The target was bacterial 3-deoxy-manno-octulosonate cytidylyltransferase.

Target sequence: MNKIAIIIPSRLDAQRLPNKPLKLINNKEIILHVYDQAIKSKAGEVYVATPDEKIFDTVKNSGGNAIKTSDNHETGTDRIFEVFKKKLNSEPEIVINLQGDMPNIQPQAISDLVSYMQKKKCDIGTLASEFNSKTEINNPNVVKVAVKEKLLSNKFLNVFDFFRIDENSAYNLYHHIGIYAFTNKALIRYVSLKRSKLELERKLEQLRALENKMSIHVGYIKSSPLSVDTEEDLAEVKNLMEKNEKN

Starting minibinder sequence: MSSEESEEIKAELEFILEILMRIIERLEAELQRLREEGGDGEEIKKVRAELRFLAKMYRIAHREVNQA

All structures and binding outcomes described here were computed by a model, and none was measured.

## Design 1: A55W

Ala55, on binder helix 2, had no lasting contact with the target and was replaced by tryptophan. The design underperformed the starting sequence in silico, so that sequence remained the parent. The model could not place the mutant reliably on the target, leaving the cause unclear.

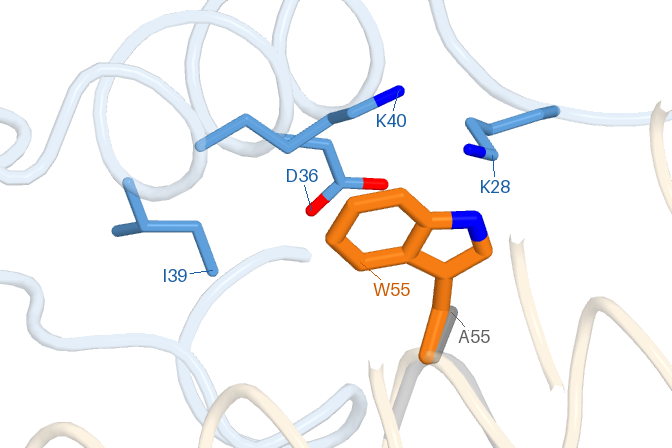
A55W with target Lys28, Asp36, Ile39 and Lys40, showing the old side chain in gray, the new one in orange and target residues in blue. Each close-up shows one of several predicted models, with close polar atoms joined by dashes; a bond that most other predictions lack is treated as absent in the text.

## Design 2: R59E

Glutamate replaced Arg59 on binder helix 2. The arginine had lain against target Leu32, Tyr35, Ile39, Ser62, Gly63 and Gly64, forming a salt bridge with Asp36 and a hydrogen bond to the Ser62 backbone, close to the like charge of Lys28. The mutation was predicted to be severely damaging and was discarded. No dependable binding mode emerged. Any relief of repulsion from target Lys28 was probably outweighed by the loss of arginine's interactions and the arrival of a negative charge near Asp36.

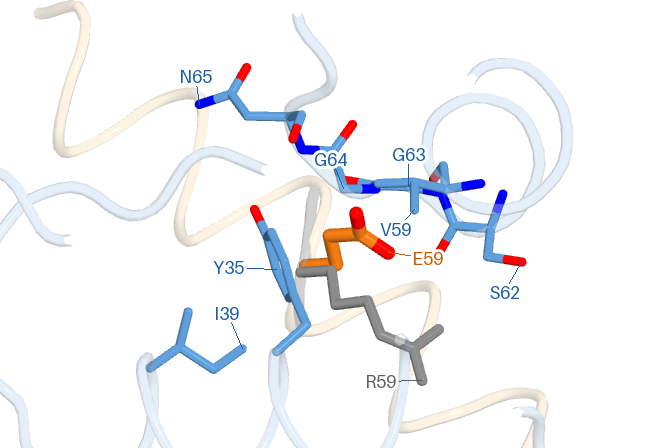
R59E overlaid on the parent's pose, with target Tyr35, Ile39, Ser62 and Gly63.

## Design 3: R35F and N66Y

Two binder residues became aromatic: Arg35 on helix 1, which had hydrogen-bonded to target Asn26, and Asn66 on helix 2, which had rested against target Glu45. The pair was predicted to be tolerated, without benefit, and was not kept. Phe35 lay against target Asn26 and Glu242, and Tyr66 against target Met1. Elsewhere, binder Arg52 gained a salt bridge to target Glu29 and a hydrogen bond to the Asn27 backbone, while binder Arg59 lost its packing against target Ser62. These gains and losses may have cancelled.

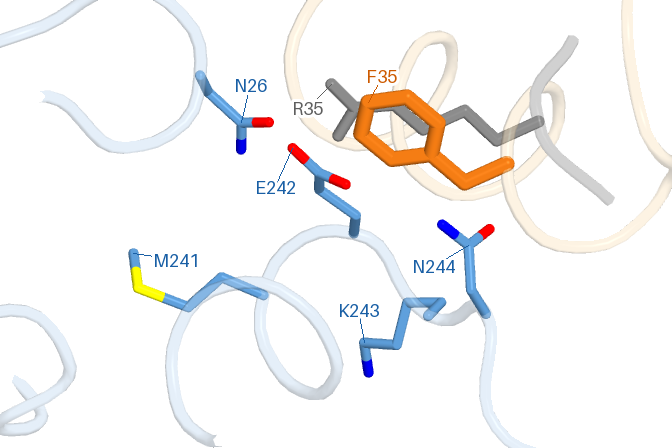
R35F with target Asn26, Met241, Glu242 and Lys243.

## Design 4: E28Y

Glu28 on binder helix 1, which only grazed target Lys40, was changed to tyrosine. The calculation strongly disfavored the design, and the parent stood. No reliable complex was obtained, and so faint an original contact does not explain the size of the loss. Glutamate may have supplied a longer-range attraction to the target's lysines, or the ring may have been hard to accommodate.

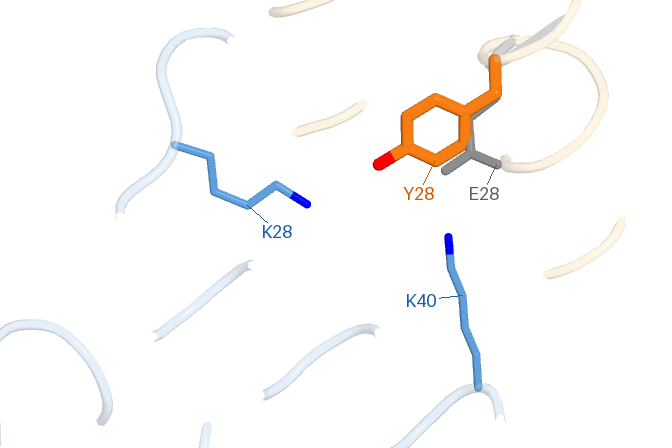
E28Y superimposed on the parent's pose, with target Lys28 and Lys40.

## Design 5: E36Q and R59F

Glu36 on binder helix 1, in marginal contact with target Asn247, became glutamine, while Arg59, the partner of target Asp36, became phenylalanine. By the model, this design was far less likely to bind, and it was dropped. Its position on the target was uncertain. A phenyl ring might suit target Leu32, Tyr35 and Ile39, but it cannot replace arginine's polar bonds. That loss was a plausible cause, although the two mutations were not separated.

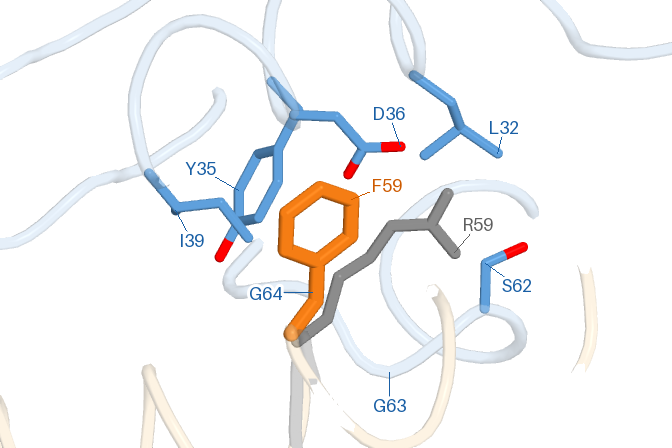
R59F in the parent's pose, with target Leu32, Tyr35, Asp36 and Ile39.

## Design 6: E36K and R59E

The same binder positions underwent charge reversal, Glu36 beside target Asn247 and Arg59 beside target Asp36. The combination was predicted to be very harmful and was not retained. Again the model found no convincing arrangement. Since R59E had been severely damaging alone, it could account for the result, and E36K offered no evident rescue.

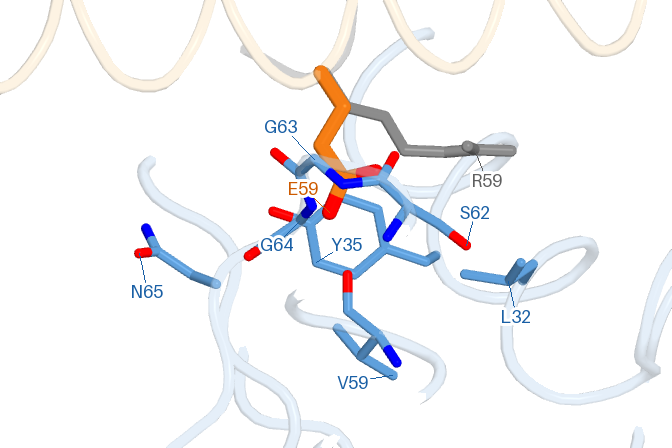
R59E mapped onto the parent's pose, with target Leu32, Tyr35, Ser62 and Gly63.

## Design 7: L17M and H62N

Methionine replaced Leu17 on binder helix 1, which had no persistent target contact, and asparagine replaced His62 on helix 2, which leaned on target Ile39. The design outperformed the parent in silico and took its place. Met17 stayed out of the interface, and Asn62 still touched target Ile39. Binder Arg63 gained packing against target Gly63, whereas binder Arg59 lost it against target Gly64. A smaller residue at position 62 may have let the helix settle differently, but neither mutation could be credited individually.

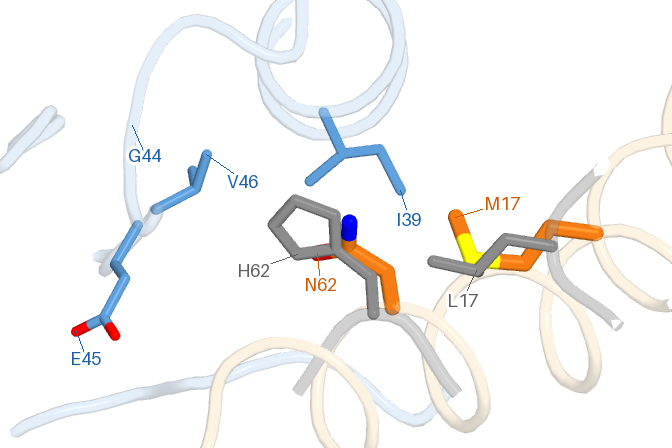
H62N and L17M, with target Ile39, Gly44, Glu45 and Val46.

## Design 8: R59K

Binder Arg59, still bonded to target Asp36 and the Ser62 backbone, was exchanged for lysine. The calculation heavily disfavored the exchange, which was rejected. The mutant had no well-defined bound position, suggesting that positive charge alone was insufficient. Arginine reaches farther than lysine, and its flat guanidinium group can donate hydrogen bonds in several directions, which may have been necessary to engage both partners at once.

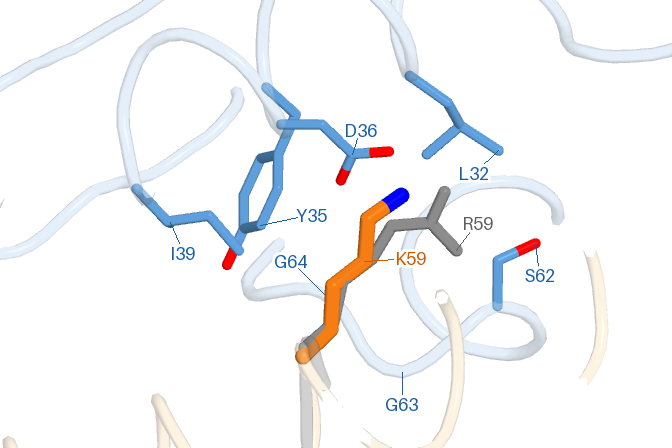
R59K overlaid on the parent's pose, with target Tyr35, Asp36, Ile39 and Ser62.

## Design 9: R35F and E36N

In the parent, binder Arg35 hydrogen-bonded to target Asn26 and to the backbone of Glu242, against which it also rested, while binder Glu36 had no stable partner. They became phenylalanine and asparagine, respectively. The changes were predicted to be harmless but unhelpful, and the parent was kept. Phe35 lay against target Glu242 and Lys243, and Asn36 brushed the latter. Binder Glu28 gained a salt bridge with target Lys40, and binder Arg48 gained packing and a hydrogen bond with target Asn26, perhaps compensating for the bonds lost.

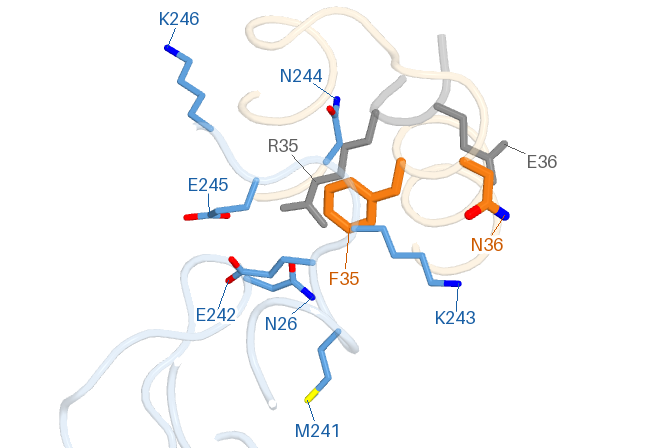
R35F and E36N with target Asn26, Glu242 and Lys243.

## Design 10: N66Y

Binder Asn66, which touched target Glu45, was mutated to tyrosine on its own. This was predicted to be advantageous, and the design became the parent. Tyr66 spread across target Asn2, Gly44 and Glu45 and hydrogen-bonded to the Gly44 backbone. The gain probably came from covering more surface, since glycine leaves the main chain accessible to a large side chain. In design 3, where the accompanying sequence differed, the same tyrosine had touched target Met1 instead, which may explain why no benefit appeared there.

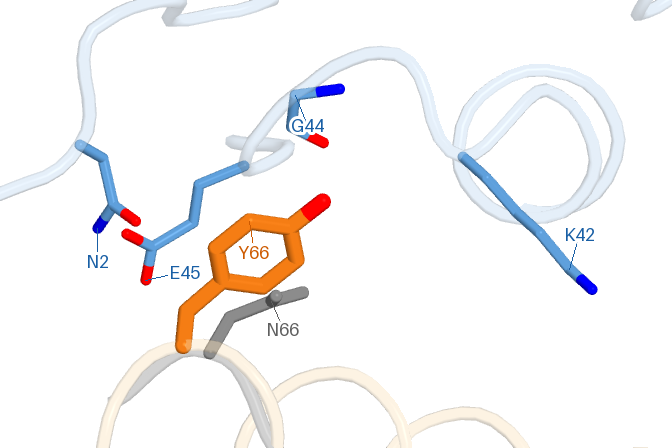
N66Y with target Asn2, Lys42, Gly44 and Glu45.

## Design 11: R59Y

Tyrosine was substituted for binder Arg59, which lay across target Leu32, Tyr35 and Ile39 while bonding to Asp36 and Ser62. The design was much less likely to bind, by the model, and was set aside. No trustworthy complex resulted. Tyrosine adds a hydrogen-bonding hydroxyl to an aromatic ring, but this rigid, neutral side chain apparently could not reproduce arginine's interactions.

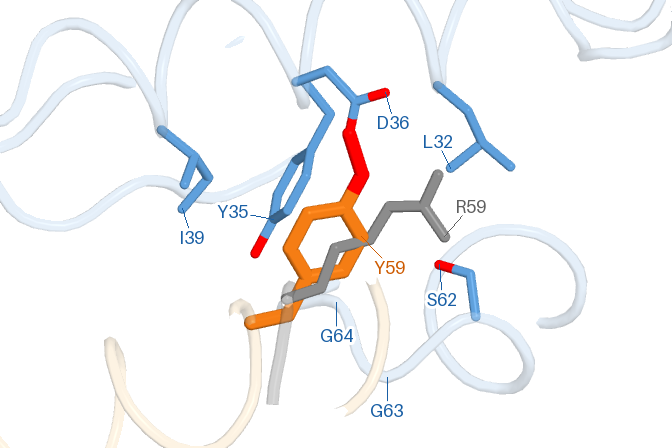
R59Y with target Leu32, Tyr35, Asp36, Ile39 and Ser62.

## Design 12: R59Y and Y66R

Binder Arg59, paired with target Asp36, and binder Tyr66, lying over target Asn2, Gly44 and Glu45, traded identities. The swap underperformed by a wide margin in silico and was not carried forward. The model could not settle on a binding mode. R59Y alone had caused a large loss, and an arginine two helical turns away was presumably too distant to stand in for the original.

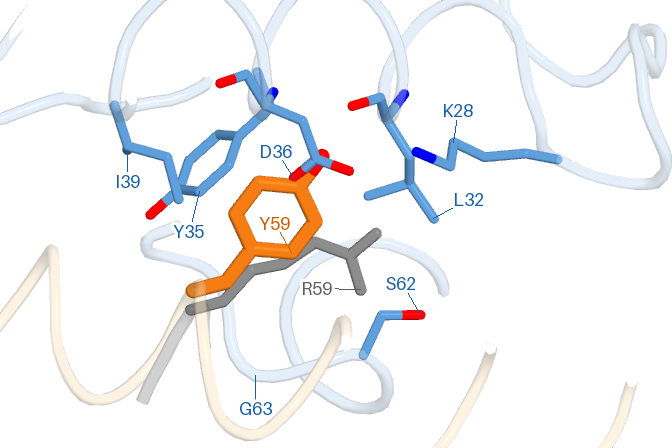
R59Y superimposed on the parent's pose, with target Lys28, Tyr35, Asp36 and Ile39.

## Design 13: I60K and Y66H

On binder helix 2, lysine replaced Ile60, which touched target Gly63, and histidine replaced Tyr66, which was bonded to target Gly44. Together they were predicted to be highly damaging, so the parent was unchanged. Lys60 still met target Gly63. His66 kept contact with target Gly44 and Glu45 but lost both the hydrogen bond and the contact with Asn2. The shorter ring, the new charge at a formerly hydrophobic position, or both could have been responsible.

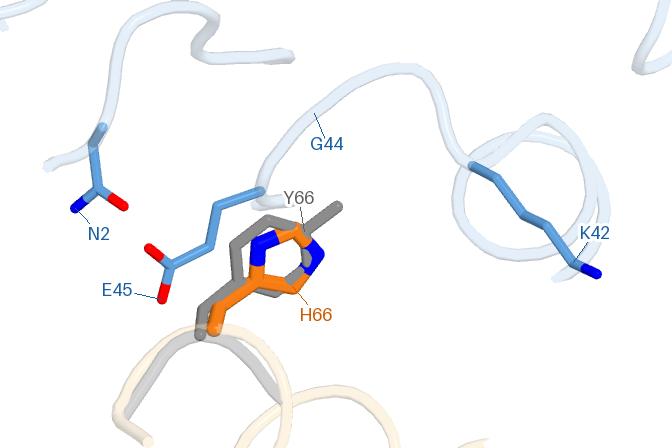
Y66H with target Asn2, Lys42, Gly44 and Glu45.

## Design 14: M21G

Met21 on binder helix 1, which rested against target Lys40, was reduced to glycine. The calculation neither favored nor disfavored the mutation, and it was not adopted. Gly21 made no sustained target contact, suggesting that the methionine's packing had contributed little.

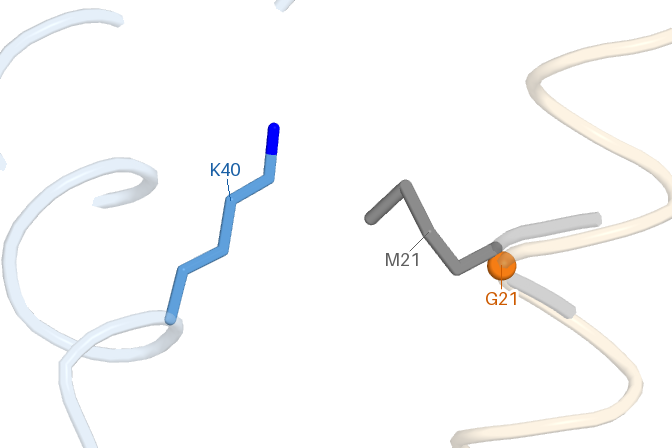
M21G with target Lys40.

## Design 15: R48Q

Arg48 on binder helix 2, in contact with target Asn27, became glutamine. By the model, this design was more likely to bind, and it served as the new parent. Gln48 touched the same target residue, so the contacts did not explain the gain. Removing a positive charge from a helix rich in arginine and lysine may have eased repulsion.

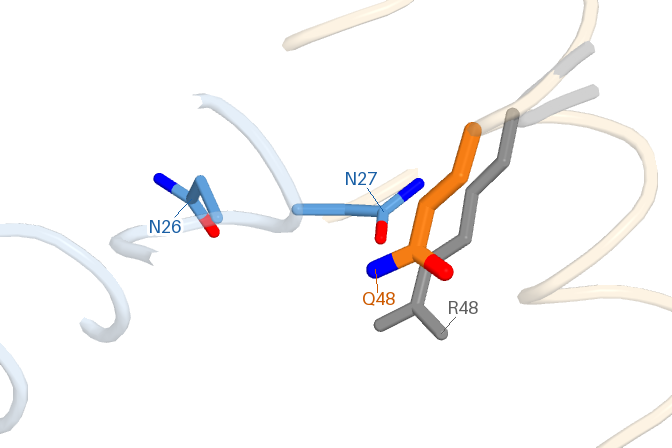
R48Q with target Asn26 and Asn27.

## Design 16: R35Q

Glutamine replaced binder Arg35, which had linked target Asn26 and the Glu242 backbone through hydrogen bonds. The mutation was predicted to be tolerated but brought no advantage, and the parent was retained. Gln35 preserved the bond to target Asn26 and lost contact with Glu242. As in the designs containing R35F, arginine seemed dispensable here.

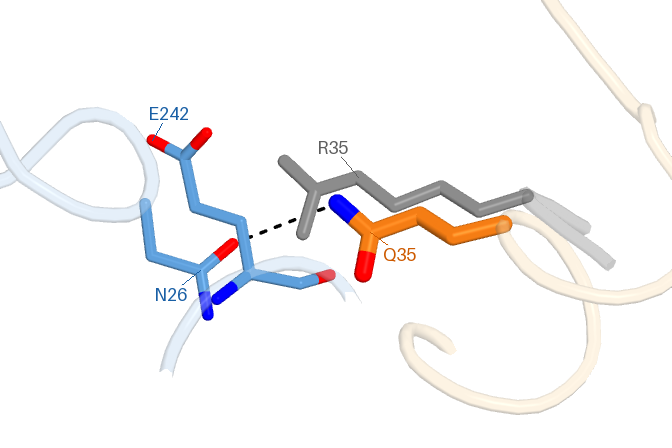
R35Q with target Asn26 and Glu242.

## Design 17: R35Q and A55W

Binder Arg35, bonded to target Asn26 and Glu242, again became glutamine, while Ala55, now lightly touching target Asp36, became tryptophan. The calculation favored this design over the parent, and both mutations were kept. Gln35 hydrogen-bonded to target Asn26 and rested against Glu242, and Trp55 lay across target Lys28, Asp36 and Lys40.

Because R35Q alone had made no clear difference in the same parent, the comparison pointed to tryptophan, whose broad ring probably covered the aliphatic stems of the lysines. Yet A55W had been predicted to be harmful in design 1. Its benefit therefore appeared to depend on R35Q, on the mutations accumulated in between, or on both.

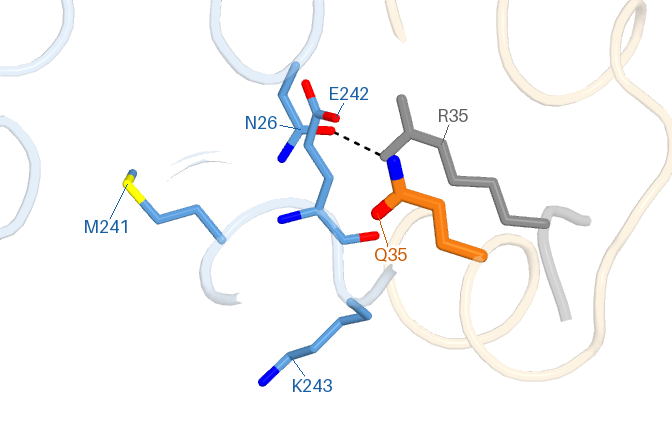
R35Q with target Asn26, Met241, Glu242 and Lys243.

## What the predictions favored

Design 17 was the best overall and was predicted to be far more likely to bind than the starting sequence. It carried L17M, R35Q, R48Q, A55W, H62N and N66Y.

Final sequence: MSSEESEEIKAELEFIMEILMRIIERLEAELQRLQEEGGDGEEIKKVQAELRFLWKMYRIANREVYQA

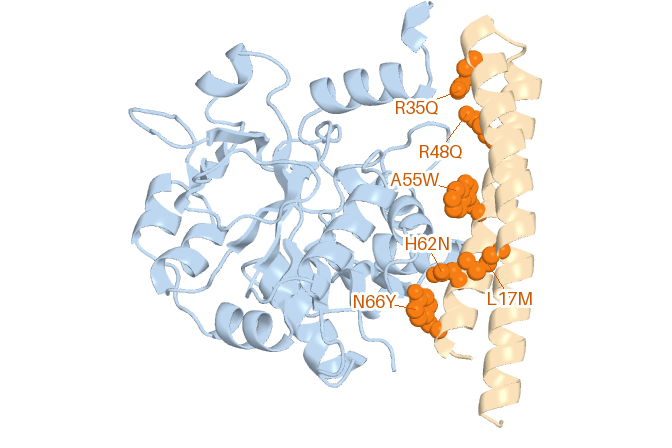
The whole final complex, with the target in pale blue, the binder in pale orange and side chains that differ from the start as orange spheres.

The predictions favored an interface carried by binder helix 2 and centered on Arg59, which combined packing against target Leu32, Tyr35 and Ile39 with bonds to Asp36 and the Ser62 backbone. Large aromatic residues were favored on either side: Tyr66 over target Gly44 and, in the later sequence only, Trp55 against target Lys28 and Lys40. Neutral amides suited binder position 48 and, alongside Met17, position 62. Binder Tyr58 lay against target Ile39, while binder Arg52, Lys56 and Arg63 donated hydrogen bonds to the target backbone, although none of these was tested by mutation. On helix 1, positions 21 and 35 were permissive.

Above all, the calculations argued against replacing binder Arg59, since every design with glutamate, phenylalanine, tyrosine or even lysine there was strongly disfavored. They also supported keeping binder Glu28 rather than tyrosine, despite its marginal contact, and avoiding the combination of lysine at position 60 with histidine at position 66.